Side chains at a nanobody interface with ribonuclease P protein

The target is the protein component of ribonuclease P from Eubacteriales. All structures and binding effects here are computed; none of these binders has been made or tested.

Target: MKPVTLKLNKEYKRAYYRGSYKAGPLLVTYMVKNNRRMIRYGITTGKKIGNAVKRNRSRRIIRAAFRQFLDDFSFSDFPEGLDFVFVAREKTPEAKSTDLYKAMRYQVSHLLSKQK

Starting nanobody: QVQLVESGGGLVQAGGSLRLSCAASGLTFSDSVTGWFRQAPGKEREFVAAIFFGGRTDYADSVKGRFTISRDNSKNTQYLQMNSLKPEDTAVYYCAAQEPYSGGRIRDFTYWGQGTQVTVSS

The two are predicted to dock like this:
Amino acid sequence: MKPVTLKLNKEYKRAYYRGSYKAGPLLVTYMVKNNRRMIRYGITTGKKIGNAVKRNRSRRIIRAAFRQFLDDFSFSDFPEGLDFVFVAREKTPEAKSTDLYKAMRYQVSHLLSKQK
Amino acid sequence: QVQLVESGGGLVQAGGSLRLSCAASGLTFSDSVTGWFRQAPGKEREFVAAIFFGGRTDYADSVKGRFTISRDNSKNTQYLQMNSLKPEDTAVYYCAAQEPYSGGRIRDFTYWGQGTQVTVSS
Repeated sequence: MKPVTLKLNKEYKRAYYRGSYKAGPLLVTYMVKNNRRMIRYGITTGKKIGNAVKRNRSRRIIRAAFRQFLDDFSFSDFPEGLDFVFVAREKTPEAKSTDLYKAMRYQVSHLLSKQK
Repeated sequence: QVQLVESGGGLVQAGGSLRLSCAASGLTFSDSVTGWFRQAPGKEREFVAAIFFGGRTDYADSVKGRFTISRDNSKNTQYLQMNSLKPEDTAVYYCAAQEPYSGGRIRDFTYWGQGTQVTVSS
């Protein structure tokens, strides 16, 4: 299943302003309900990640990790839908995609457990 | 023990500028969402500005274009540059941070400084 990507700056801003986050050394995950009955995601790479090569690698491994996570996890208990924003950190470009997947799985599970 | 200490407040004429600083101990700003709030006498505390992960910032509509939030992670200090100050900017300004590694909505700040007074005279 291919997740839908966020397209608009206001969608990222909504996740930052109204969502919740869990941070770690490889990744920060923001999550917010979207009421669209789908799973969407976006990726942020800040200026401190490094050059374009490092930013592009960060995006690639985050996308790969999220695709694997969607294969391993069912969102059927969250039928209203969720938006995620994944933020690369300074160590992200050097991470293996499997380590990033473990970080993402932990962070998403933590955020879902905090849903009311 | 988390401690946030503001400095840089004072009296300034309308149209002037002021730069606030907030140094943190016991908490690493780069692991948190951080920001500034203000409270005028007899009013509720209101949001001014915040820095999110990835370097994104947000501002209250009343200060957009005039105020700039920034952070120096090597000094564990955040700043609020306030330009084109107006008498309605008069308030106690508070440095604030969310819990490190976990946070929520913009209003879910848990750590607060004692505040620094900014007074803008006409």

Residues are numbered sequentially along each chain, without an antibody scheme. The nanobody's CDR3 forms backbone hydrogen bonds along the target from helical Y17 through loop G19 to strand residues Y21 and A23. In CDR2, F52 rests on the target's Y16 and F53 on its sheet, while D58 pairs with target K13. D31 of CDR1 forms a salt bridge with target R89. Below, substituted residues are always the nanobody's, and their contact partners the target's.

1. The substitutions are R56→Q in CDR2 and R105→G in CDR3. R56 hydrogen-bonds to N9 and lies against Y16; R105 lies against R18 and bonds to G19 backbone to backbone. The predicted effect is strongly positive, and this variant becomes the running best. Q56 keeps the Y16 contact and G105 the G19 bond. Shedding positive charge near K13 and R18 plausibly reduces repulsion, though neither substitution can be credited alone.

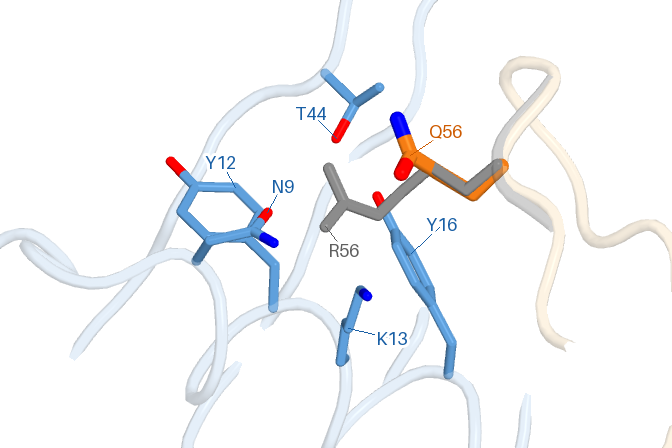
R56→Q near target N9, K13 and Y16, with the old side chain gray, the new one orange and target residues blue. Dashes in these pictures mark polar contacts in a single prediction; a bond that most other predictions lack is treated as absent in the text.

2. G104→L is paired with G105→R. G104 only grazes G19, S20 and Y21, while G105 bonds to G19. The variant greatly underperforms in silico. No reliable pose emerges, so any explanation is tentative: the loop may lack room, and arginine may again be repelled by R18.

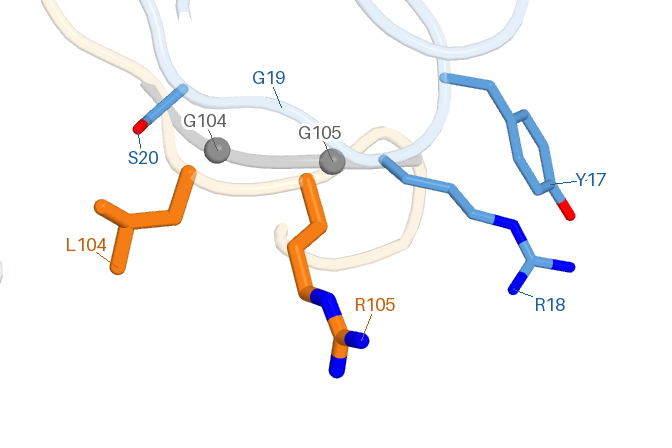
G104→L and G105→R beside target Y17, R18, G19 and S20.

3. Q56→L alters a residue lying against Y16, and E99→S one with a backbone hydrogen bond to Y21. The pair is favored by the calculation and joins the running best. Both contacts persist. Nanobody Q98 now leans on Y21 and S102 on K22, while S30 and V33 lose their contacts with R89 and Y21, respectively. Leucine probably suits the aromatic face of Y16, but serine may contribute too.

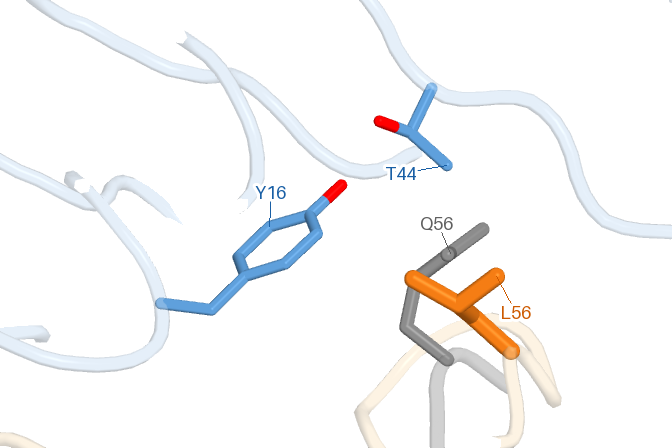
Q56→L near target Y16 and T44.

4. Next come F53→P and G103→S. F53 covers the sheet at Y21, A23, V28, Y30 and V87; G103 bonds to the Y21 backbone. This variant is predicted to bind much worse. The pose shifts and breaks the D58 salt bridge, P53 misses A23 and V87, and S103 loses the Y21 bond. Proline likely covers too little of this hydrophobic patch, and serine may distort CDR3.

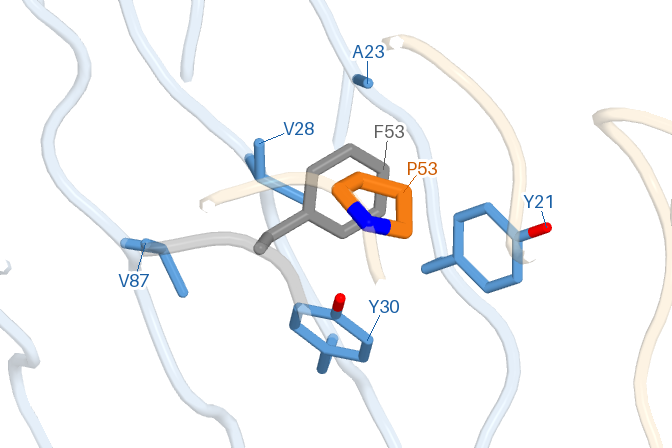
F53→P over target Y21, A23, V28, Y30 and V87.

5. F52→A replaces a ring resting on Y16 and Y17, and S102→L a side chain against K22. The calculation strongly disfavors the combination. L102 reaches H110 as well as K22, but A52 merely brushes Y30, and the D58 salt bridge disappears. Lost aromatic contact may outweigh whatever leucine adds.

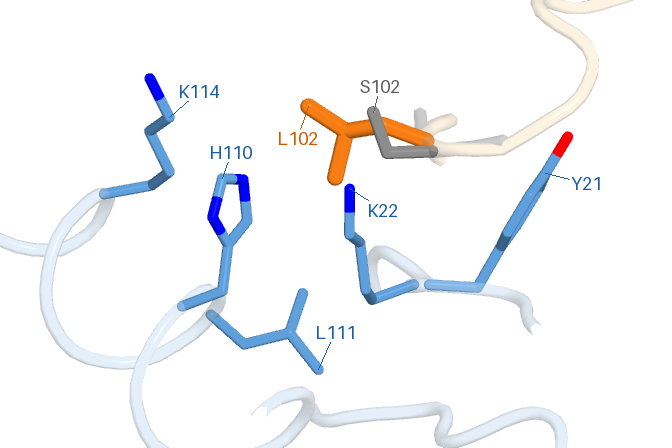
S102→L near target K22 and H110.

6. G104→N and G105→S put polar side chains where one glycine skims S20 and the other bonds to G19. The predicted effect is strongly negative. N104 gains a hydrogen bond to S20 and S105 keeps the G19 bond, so contacts do not explain it. The loop may need backbone angles that glycine adopts most easily.

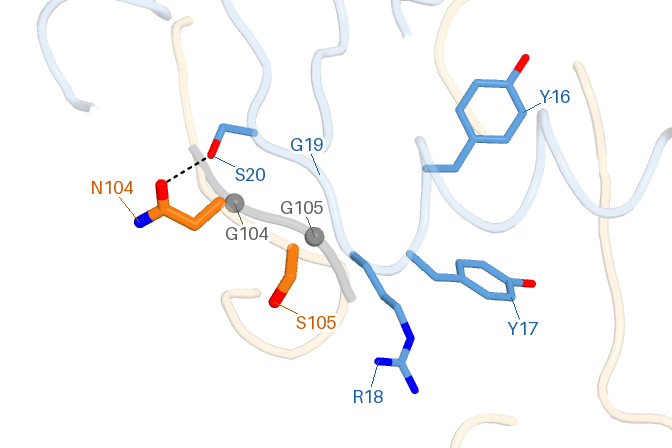
G104→N and G105→S along the target from Y16 to S20.

7. F52→L and F53→R replace the rings on the helix tyrosines and on the sheet. In silico, the variant underperforms by a wide margin. It cannot be placed with confidence; burying arginine's charge in a hydrophobic patch is one plausible cost.

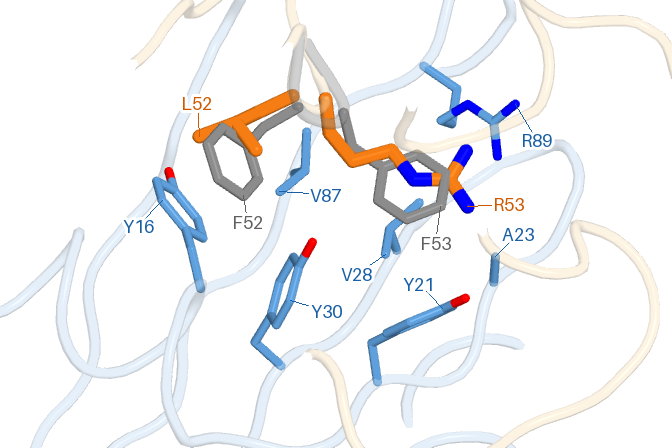
F52→L and F53→R, laid onto the earlier design's pose, near target Y16, Y21, V28 and Y30.

8. The same rings, on Y16 and Y17 and on the sheet, now undergo F52→A and F53→P. The variant is predicted to bind worse. In a shifted pose, A52 meets both tyrosines and P53 meets Y16 and V87, but D58 loses K13 and Y17. Each substitution fared worse still with its earlier partner, perhaps because this new seating partly compensates.

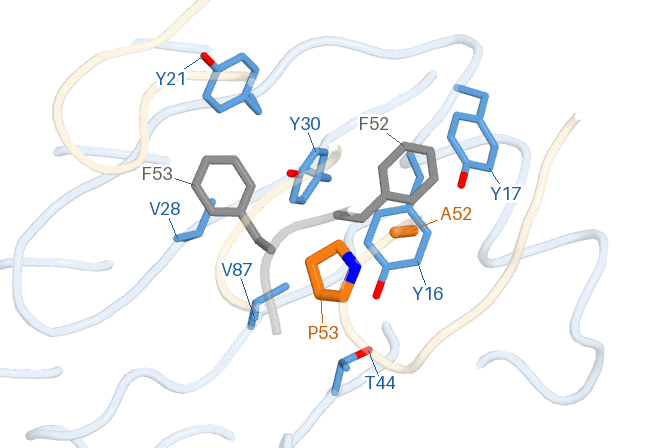
F52→A and F53→P near target Y16, Y17, Y30 and V87.

9. F53→H changes the ring on the sheet, while I106→V shortens a residue that holds Y17 by side chain and backbone. The pair is disfavored by the calculation. H53 loses A23 but keeps the rest of the patch and hydrogen-bonds to Y30; V106 retains its Y17 contacts. Smaller, less hydrophobic side chains probably fill these sites less well.

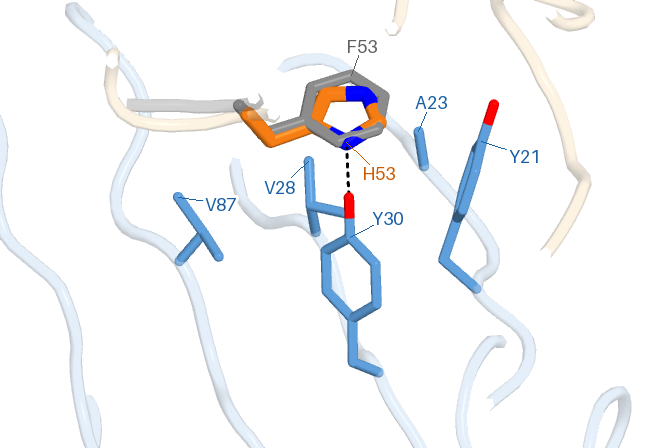
F53→H over target Y21, A23, V28, Y30 and V87.

10. S102→P and G104→Y alter residues that lean on K22 and skim S20, respectively. The predicted effect is negative and large. Neither new residue holds a steady contact, and nanobody Y101 loses its backbone bond to A23. Rigidity, bulk or both may pull CDR3 off the strand.

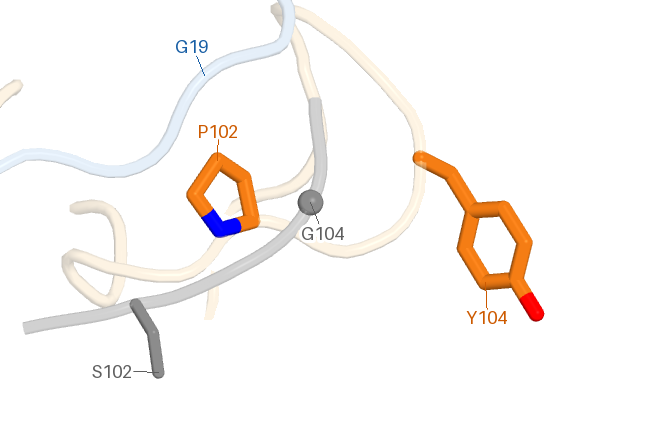
S102→P and G104→Y near target G19, with the old binder laid onto the new pose.

11. S99→P and Y101→M change residues with backbone bonds to Y21 and A23, respectively. This variant is predicted to bind far worse. P99 keeps its bond, but M101 trades the A23 bond for contact with K22, which nanobody S102 loses. The strand pairing appears disturbed, though either substitution could be responsible.

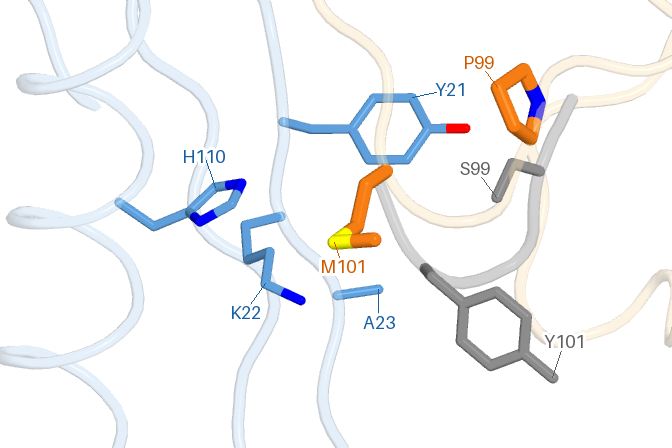
S99→P and Y101→M near target Y21, K22, A23 and H110.

12. F53→Y adds a hydroxyl to the ring on the sheet, and I106→T makes the partner of Y17 polar. The calculation heavily disfavors them. Y53 leaves Y21, A23 and V28 for Y16 and T44, T106 only grazes Y17 and R18, and nanobody G105 loses G19. Both sites seem to prefer nonpolar side chains.

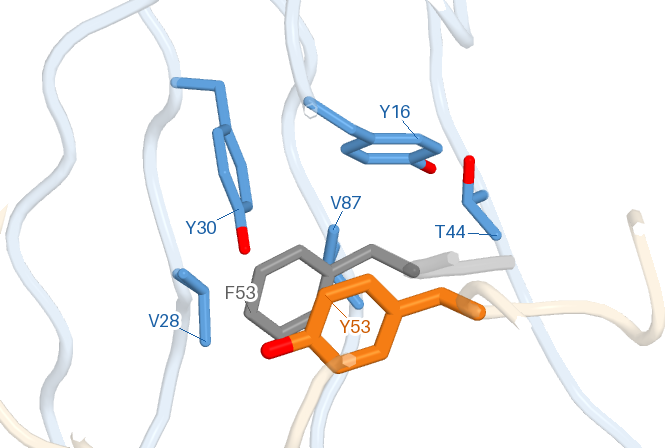
F53→Y near target Y16, V28, Y30, T44 and V87, with the old binder laid onto the new pose.

13. S99→R accompanies I106→V, at residues bonded to Y21 and Y17, respectively. The variant underperforms badly in silico. Both positions keep their contacts, which leaves the loss largely unexplained. Valine also appears in the milder loss of variant 9, so suspicion falls on arginine facing a basic target.

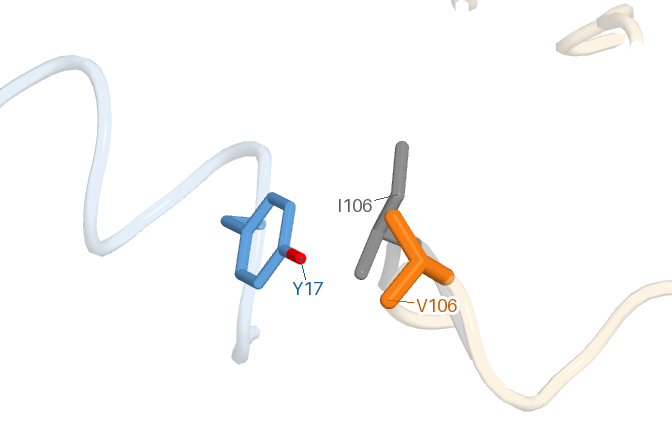
I106→V against target Y17.

14. G54→L and G104→L enlarge glycines that brush G46, K47 and V87, and G19, S20 and Y21, respectively. Binding is predicted to be much worse. L54 reaches T44, T45, G46, I49 and V87, and L104 meets S20, but nanobody F53 loses Y21, A23 and V87. The added bulk apparently dislodges that ring.

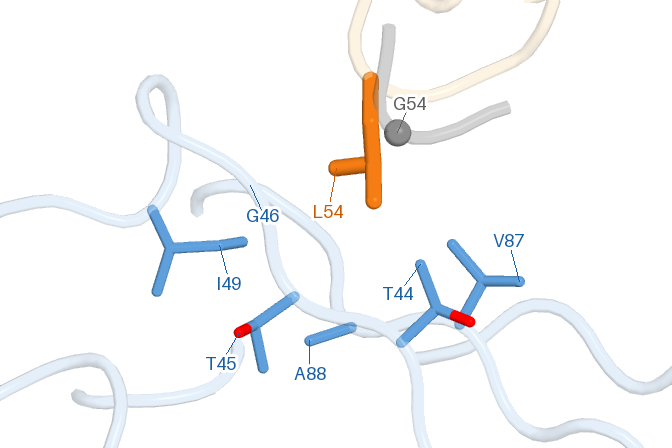
G54→L among target T44, T45, G46, I49, V87 and A88.

15. F53→L removes the ring from the sheet, and G103→D changes the glycine bonded to Y21. A large negative effect is predicted. L53 misses A23 and V87, D103 loses the Y21 bond, and nanobody Y101 lets go of A23. As with serine, a side chain at 103 seems to upset the pairing, even with a charge opposite to the target's.

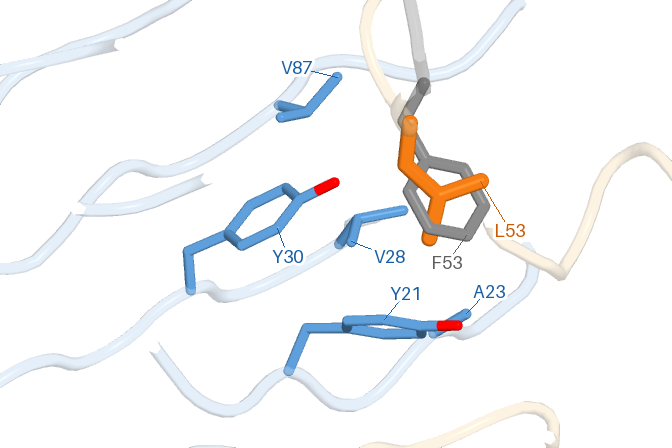
F53→L over target Y21, A23, V28, Y30 and V87.

16. S102→G and G103→S swap the neighbors that touch K22 and bond to Y21. The swap is strongly disfavored by the calculation. G102 bonds to the A23 backbone and S103 meets K22 and H110, but the Y21 bond and the salt bridges of D31 and D58 vanish. The loop seems to slip out of register.

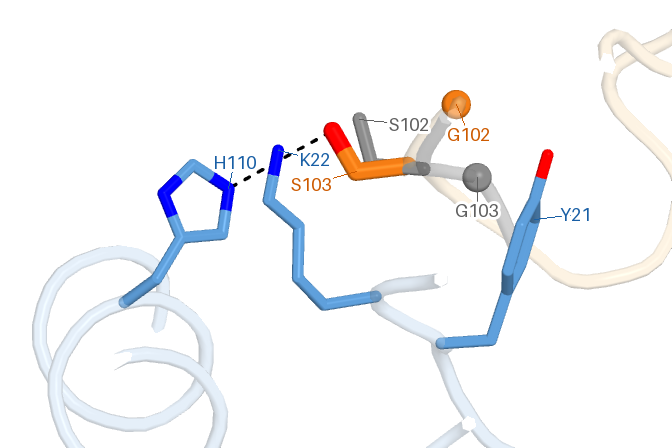
S102→G and G103→S near target Y21, K22 and H110.

17. F52→L alters the ring on Y16 and Y17, and Q98→S shortens a residue lying against Y21. The variant is predicted to bind far worse. L52 still touches both tyrosines and S98 hydrogen-bonds to Y21, while nanobody F53 loses V87. The smaller side chains may fit less snugly, although the contacts reveal little.

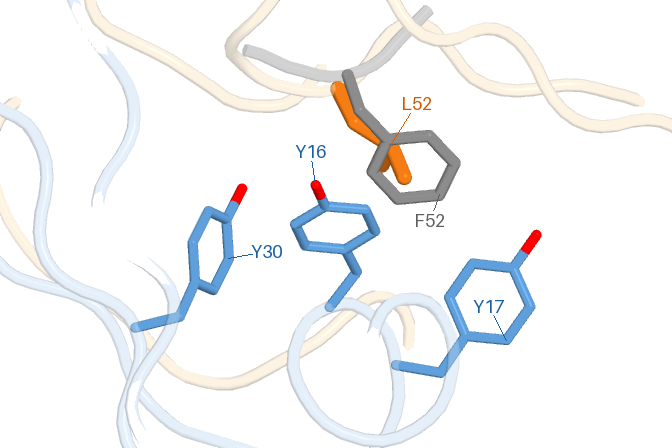
F52→L near target Y16, Y17 and Y30.

The best design overall is variant 3, carrying R56→L, E99→S and R105→G. It greatly outperforms the starting nanobody in silico, and its interface is modelled with confidence.

Final nanobody: QVQLVESGGGLVQAGGSLRLSCAASGLTFSDSVTGWFRQAPGKEREFVAAIFFGGLTDYADSVKGRFTISRDNSKNTQYLQMNSLKPEDTAVYYCAAQSPYSGGGIRDFTYWGQGTQVTVSS

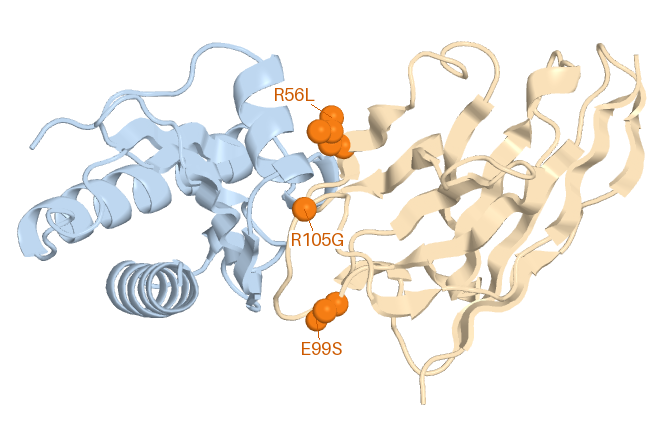
The final complex, with the target pale blue, the nanobody pale orange and side chains that differ from the start as orange spheres.

Because substitutions come in pairs, preferences at single positions are inferences. The predictions favor hydrophobic cover for the target's Y16 and Y17, supplied by nanobody F47, F52, L56 and I106, and phenylalanine at 53 over the patch formed by Y21, A23, V28, Y30 and V87. They favor a CDR3 whose backbone follows the target from Y17 to A23, with glycines at 103 to 105, serines at 99 and 102, and Q98 and Y101 retained. Acidic D31 and D58 complement the target's R89 and K13. The calculations argue against adding arginine near this basic surface, shrinking or adding polarity to the hydrophobic anchors, putting proline at 99 or 102, and adding bulk at G54 or the CDR3 glycines, even when it creates new contacts.